Mutations in a minibinder against agmatine deiminase

The target was agmatine deiminase from the Terrabacteria group, possibly a single domain of it.

Target sequence: MYLGWFDDNPKKSASLKITEAIDAYMDRFKTRPNVVLVNEADCAEINGVKVRPEGYIRRNNFWVGWEDAARV

Starting binder sequence: GSVVEFEYPEEVDGEREDRIAEEALRRAREELGIRSPVLIVMLYNSRGRPLGVAFAFENLPEDELERFAEAFERIFREVAEEMQ

Computed backbone of the complex, before any changes:
Amino acid sequence: MYLGWFDDNPKKSASLKITEAIDAYMDRFKTRPNVVLVNEADCAEINGVKVRPEGYIRRNNFWVGWEDAARV
Amino acid sequence: GSVVEFEYPEEVDGEREDRIAEEALRRAREELGIRSPVLIVMLYNSRGRPLGVAFAFENLPEDELERFAEAFERIFREVAEEMQ
């Protein structure tokens, strides 16, 4: 199960938007995510989370989840 | 991957619609015989408002994706009536 977070605020960095998306995931699912799927223009580095560009993710959309391949 | 988005009706809290969406997904896959892995995405805006759900399928042909979208929408409404 993933949480998709949309934020088109031009004053926020991709890093801040990703951090807020992660916070929303933890509030909703009560567990730490390990991956965020993003548009290639929205990449950033976040400690403890793999940020991965995917061609099917549009700008300003952040899909937060948990994957075995991103490891435990 | 192949992606379908479904927008929820306005003015909902989202948890009910998320449960309806999960059941409708289960029924739609069973009806169409879809065994492809699927990523289920609960969609929100930055205010925390639920917007809908997206499904990202691995290697689903475009015609099957279209049939899924149509079946899912119909079944979503059926399940919503059952859960009134």

All structures and outcomes described here were predicted by a model, and none was measured in an experiment.

Trial 1. Mutating binder Val3 to Glu was predicted to leave the binder holding the target far less tightly than the starting design did. Val3, on the binder's first strand, had rested against target Tyr56, and with Glu the model could not place the binder reliably. A likely reason was that a carboxylate, which is costly to remove from water, made a poor partner for an aromatic ring. The starting design remained the working design.

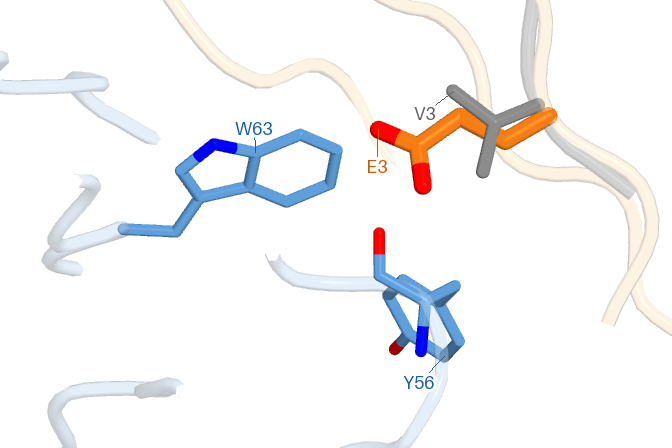
Binder Val3 to Glu, laid onto the earlier design's pose, with the old side chain in gray, the new one in orange, and target Tyr56 and Trp63 in blue. The close-ups each come from a single predicted structure, whose polar contacts are dashed; the description keeps to bonds found in a majority of the models.

Trial 2. Introduced into the binder's second strand, Met42 to Phe was a setback for predicted binding. Like Met, Phe touched target Met1 and formed backbone hydrogen bonds with target Tyr2 and Gly4, but binder Glu22 and Ile40 both lost contact with Met1. The rigid ring may have nudged Met1 away from these neighbors, where a flexible methionine had accommodated it. Met42 was kept.

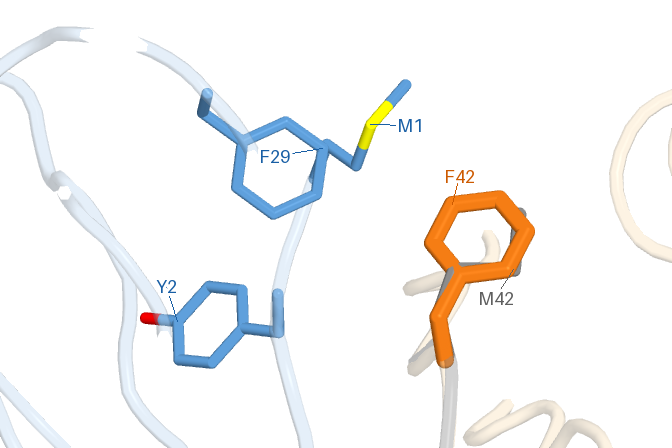
Binder Met42 to Phe, with target Met1, Tyr2 and Phe29.

Trial 3. For binder Ser46 to Val, the predicted outcome was a large loss of affinity. Ser46, in the loop after the second strand, had lain against target Trp5 and Asp7 and made a backbone hydrogen bond with target Phe6. The variant gave no dependable model of the complex. Valine branches right beside the backbone, so it may have distorted the loop or crowded the acidic Asp7 with nonpolar groups. Ser46 stayed.

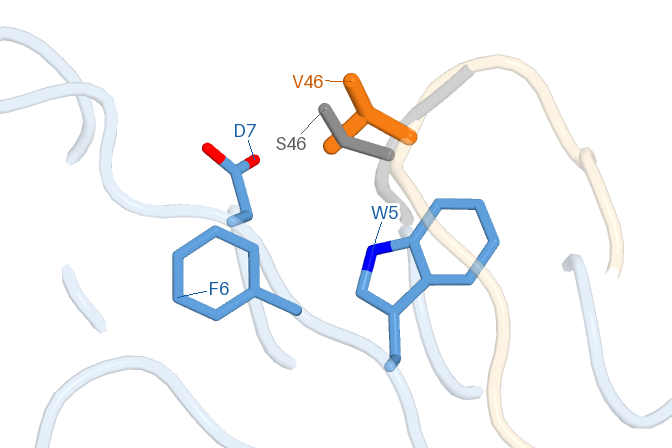
Binder Ser46 to Val, with target Trp5, Phe6 and Asp7.

Trial 4. Carrying Ser46 to Arg, the binder was expected to attach about as firmly as the working design. Arg preserved the serine's contacts and added salt bridges to target Asp7 and Asp8, but it also came near the positive charge of target Lys12. That repulsion, with the cost of ordering a long side chain, may have cancelled the benefit. Since Arg fitted, size alone was unlikely to explain the valine result. The mutation was not carried forward.

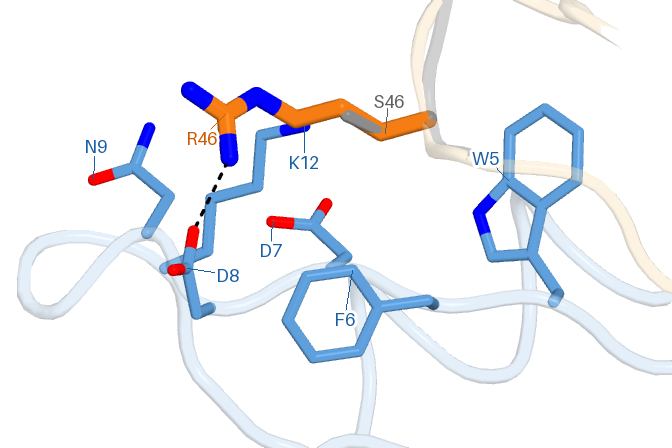
Binder Ser46 to Arg, with target Trp5, Phe6, Asp7, Asp8, Asn9 and Lys12.

Trial 5. With binder Phe76 to Arg, predicted binding improved. Neither side chain at this position in the second helix made lasting contact with the target. Elsewhere, binder Glu15 came to lie against target Arg28, while binder Leu39 lost touch with target Trp63. These shifts did not clearly explain the gain, which was presumably indirect. Arg76 entered the working design.

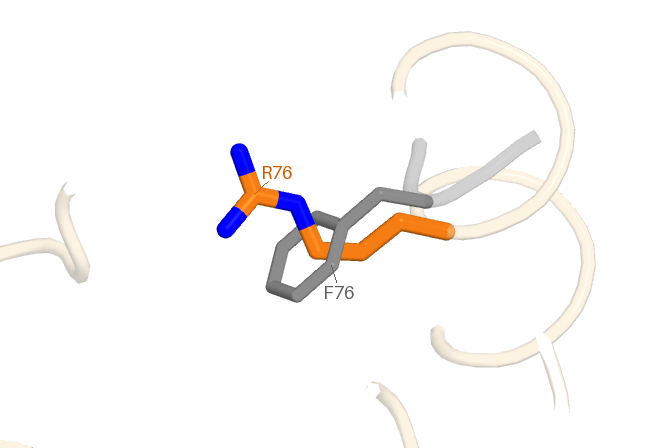
Binder Phe76 to Arg, with no target residue close enough to be drawn.

Trial 6. According to the model, binder Ala56 to Tyr moved binding upward relative to the working design. On the third strand, Ala56 had only grazed target Trp63. The new ring packed against both Trp63 and the target's own Tyr56, which happened to share its number. Binder Val3 also gained contact with Trp63, while binder Ala54 lost it. The tyrosine probably covered an aromatic surface that a methyl group could hardly reach, and it joined Arg76 in the working design.

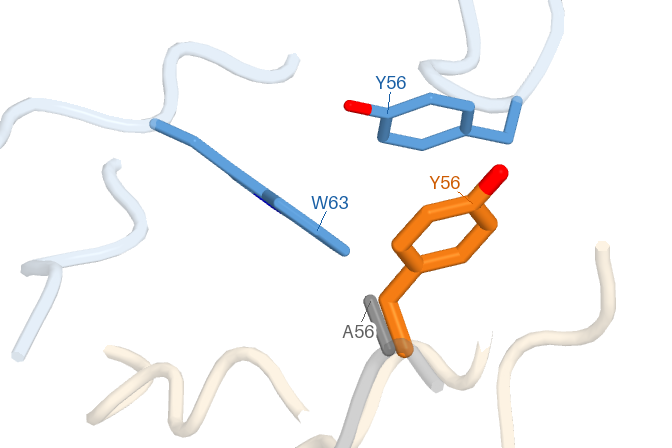
Binder Ala56 to Tyr, with target Tyr56 and Trp63.

Trial 7. Mutating binder Glu7 to Pro was predicted to leave the binder gripping the target more tightly. Neither residue at this first-strand position touched the target consistently, so the contacts offered no explanation. Proline restricts backbone motion and might have steadied the local fold, though removing a negative charge could also have mattered. Pro7 was added to the working design.

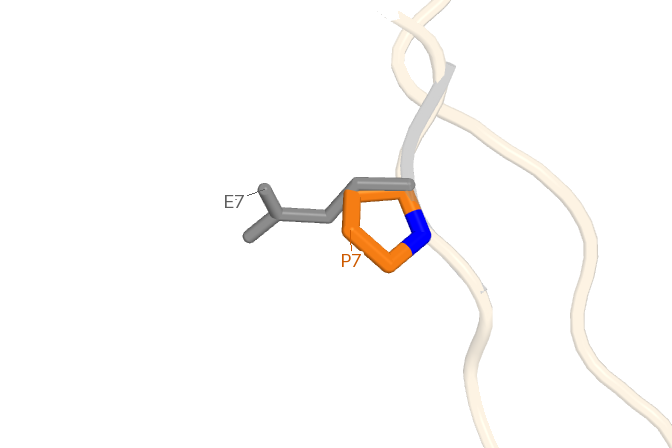
Binder Glu7 to Pro, with no target residue near enough to appear.

Trial 8. Introduced into the binder's second strand, Asn45 to Leu was a major setback for modelled binding. Asn45 had only brushed target Trp5 and Phe6, whereas Leu settled against Phe6, so closer nonpolar contact did not bring a better result. Asparagine's polar amide or backbone preferences may have helped to position binder Tyr44 and Ser46, both hydrogen bonded to the target's backbone. Asn45 was retained.

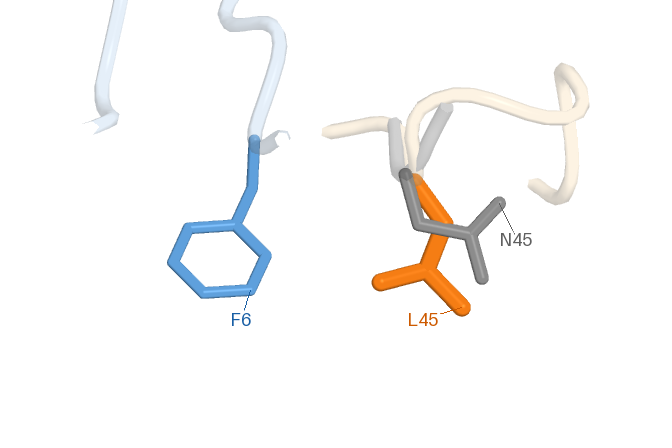
Binder Asn45 to Leu, with target Phe6.

Trial 9. For binder Glu15 to Lys, the predicted outcome was essentially no change in affinity. Both side chains, projecting from the first helix, lay against target Arg28. That a charge could be reversed beside an arginine with so little effect suggested a contact made through the hydrocarbon stem common to Glu and Lys. The working design kept Glu15.

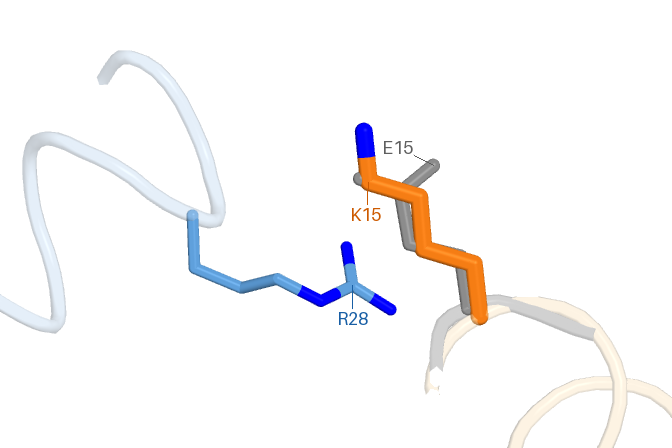
Binder Glu15 to Lys, with target Arg28.

Trial 10. Carrying Val41 to Leu, the binder was expected to attach much less firmly. In the middle of the second strand, Leu still met target Tyr2 and Trp63 as Val had, but binder Val3 lost its contact with target Tyr56. The longer side chain may have overfilled a snug site and pushed the neighboring surfaces apart, and leucine also favors strands less than valine does. Val41 stayed.

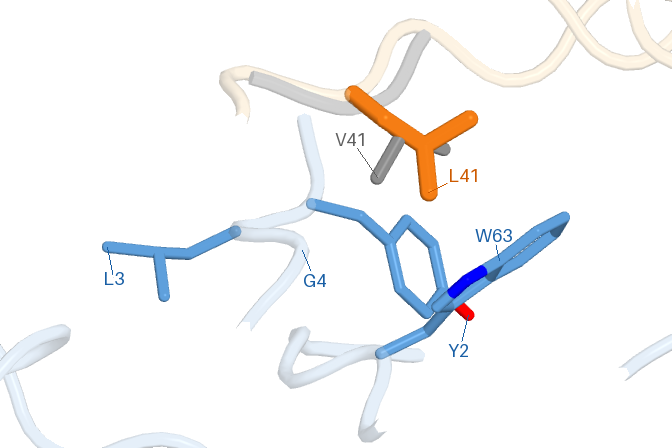
Binder Val41 to Leu, with target Tyr2, Leu3, Gly4 and Trp63.

Trial 11. With binder Asn45 to Phe, computed binding worsened sharply. The ring rested on target Phe6, which Asn had scarcely reached, but binder Tyr44 lost its hydrogen bond to target Arg28. Together with the leucine result, this suggested that nonpolar bulk here disturbed the end of the strand, although only Phe cost that bond. Asn45 was again kept.

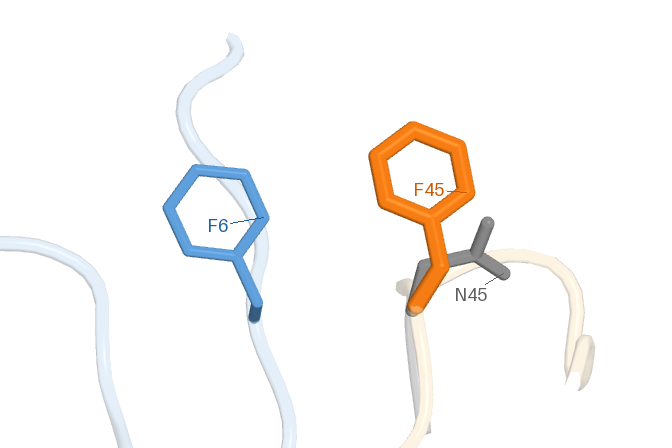
Binder Asn45 to Phe, with target Phe6.

Trial 12. In the model, binder Tyr56 to His moved binding downward relative to the working design. Histidine reached the same partners, target Tyr56 and Trp63. Its smaller, more polar ring probably covered them less effectively, and the tyrosine remained.

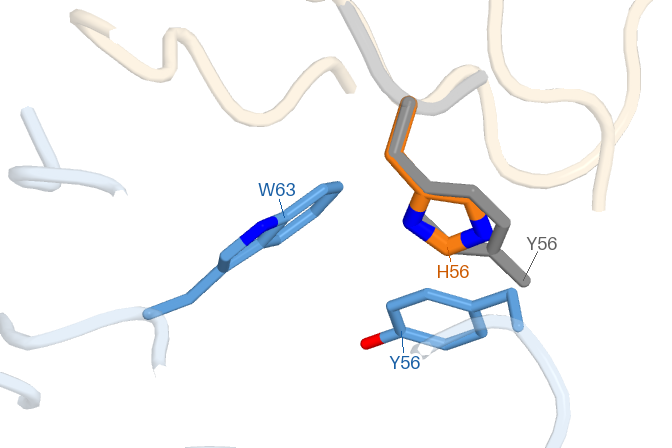
Binder Tyr56 to His, with target Tyr56 and Trp63.

Trial 13. Mutating binder Tyr56 to Gly was predicted to leave the binder far more loosely bound. The model found no trustworthy arrangement of the two proteins. Glycine had no side chain to offer target Tyr56 and Trp63, and its flexibility may also have weakened the third strand, which alanine had supported. The working design was unchanged.

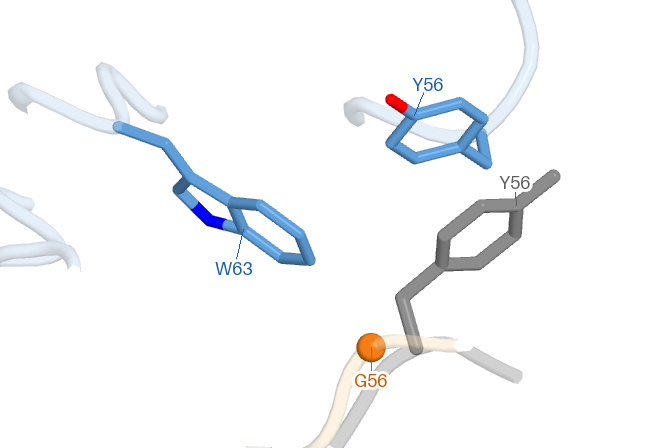
Binder Tyr56 to Gly, laid onto the earlier design's pose, with target Tyr56 and Trp63.

Trial 14. Introduced into the binder, Tyr56 to Pro was a severe setback for predicted binding. The ring that had met target Tyr56 and Trp63 was gone, and the binder's placement became uncertain. Proline lacks the backbone amide hydrogen used in strand pairing, so a residue that had suited position 7 probably disrupted the sheet here. The mutation was discarded.

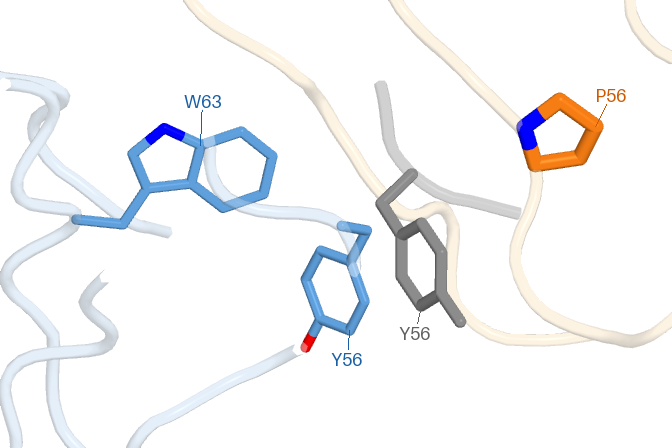
Binder Tyr56 to Pro, laid onto the earlier design's pose, with target Tyr56 and Trp63.

Trial 15. For binder Tyr56 to Lys, the predicted outcome was a loss of affinity. Lysine still lay against target Tyr56 and Trp63, and it cost less than Gly or Pro had. Its flexible chain and charged tip seemed only a partial substitute for a broad, flat ring. The binder kept Tyr56.

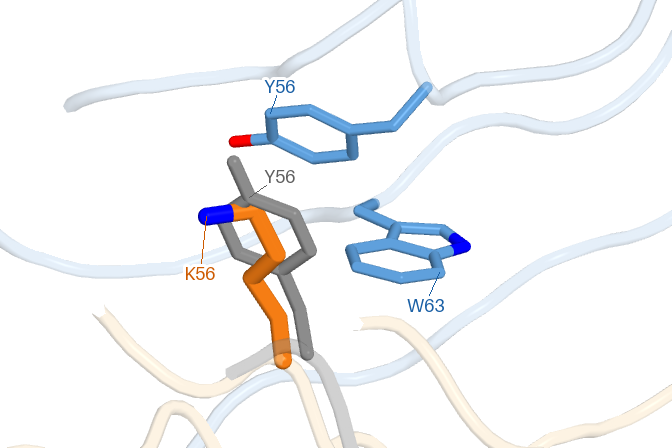
Binder Tyr56 to Lys, with target Tyr56 and Trp63.

Trial 16. Carrying Val3 to Tyr, the binder was expected to attach with about the same firmness as the working design. Val3 had touched target Tyr56 and Trp63, while Tyr touched only Trp63, perhaps compensating with its larger surface. Set beside the Glu result, obtained in the starting design, this suggested that the position tolerated bulk better than negative charge. Val3 was retained.

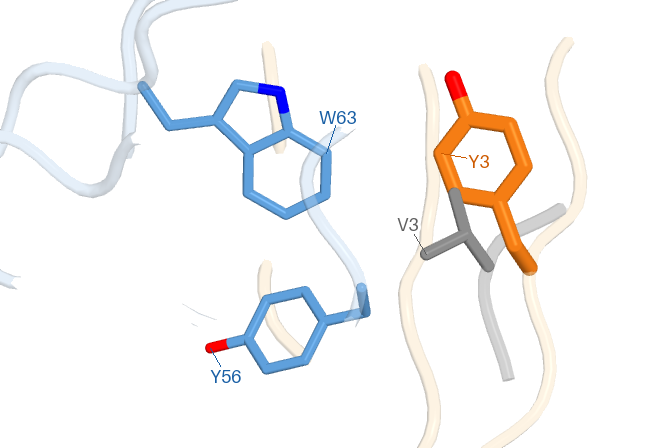
Binder Val3 to Tyr, with target Tyr56 and Trp63.

The best design of the series combined Glu7 to Pro, Ala56 to Tyr and Phe76 to Arg. It was predicted to bind far better than the starting design, and its interface was modelled with confidence.

Final binder sequence: GSVVEFPYPEEVDGEREDRIAEEALRRAREELGIRSPVLIVMLYNSRGRPLGVAFYFENLPEDELERFAEAFERIRREVAEEMQ

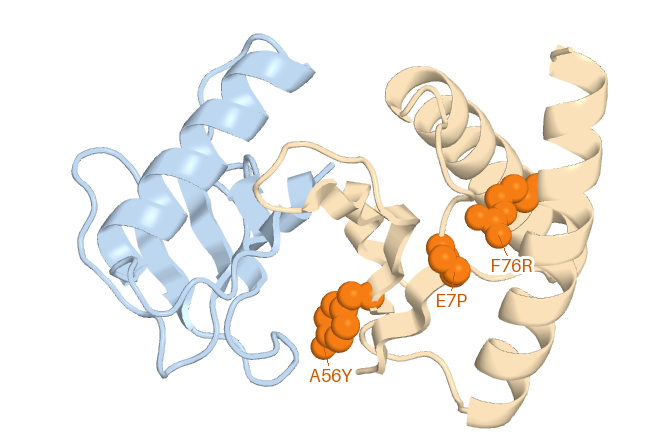
The whole final complex, with the target in pale blue, the binder in pale orange, and the side chains that differ from the start as orange spheres.

Against this target, the predictions favored a binder strand paired with the target's first strand, with backbone hydrogen bonds from binder Ile40, Met42, Tyr44 and Ser46 to target Tyr2, Gly4 and Phe6. Along that stretch of the binder they preferred compact Val at 41, flexible Met at 42 and small, polar Asn at 45, while 46 accepted Ser or Arg, both polar and unbranched near the backbone. Target Tyr56 and Trp63 were best covered by a large aromatic ring at binder position 56, beside an uncharged Val or Tyr at 3.

Around this core, binder Glu5 and Asp18 formed salt bridges with target Arg58 and Arg28, respectively, though no trial tested them. Binder Pro7 and Arg76 were favored without steady target contact. The predictions argued against extra nonpolar bulk at binder positions 41, 42 and 45, valine at 46, negative charge at 3, and every replacement tried for the tyrosine at 56, above all glycine and proline.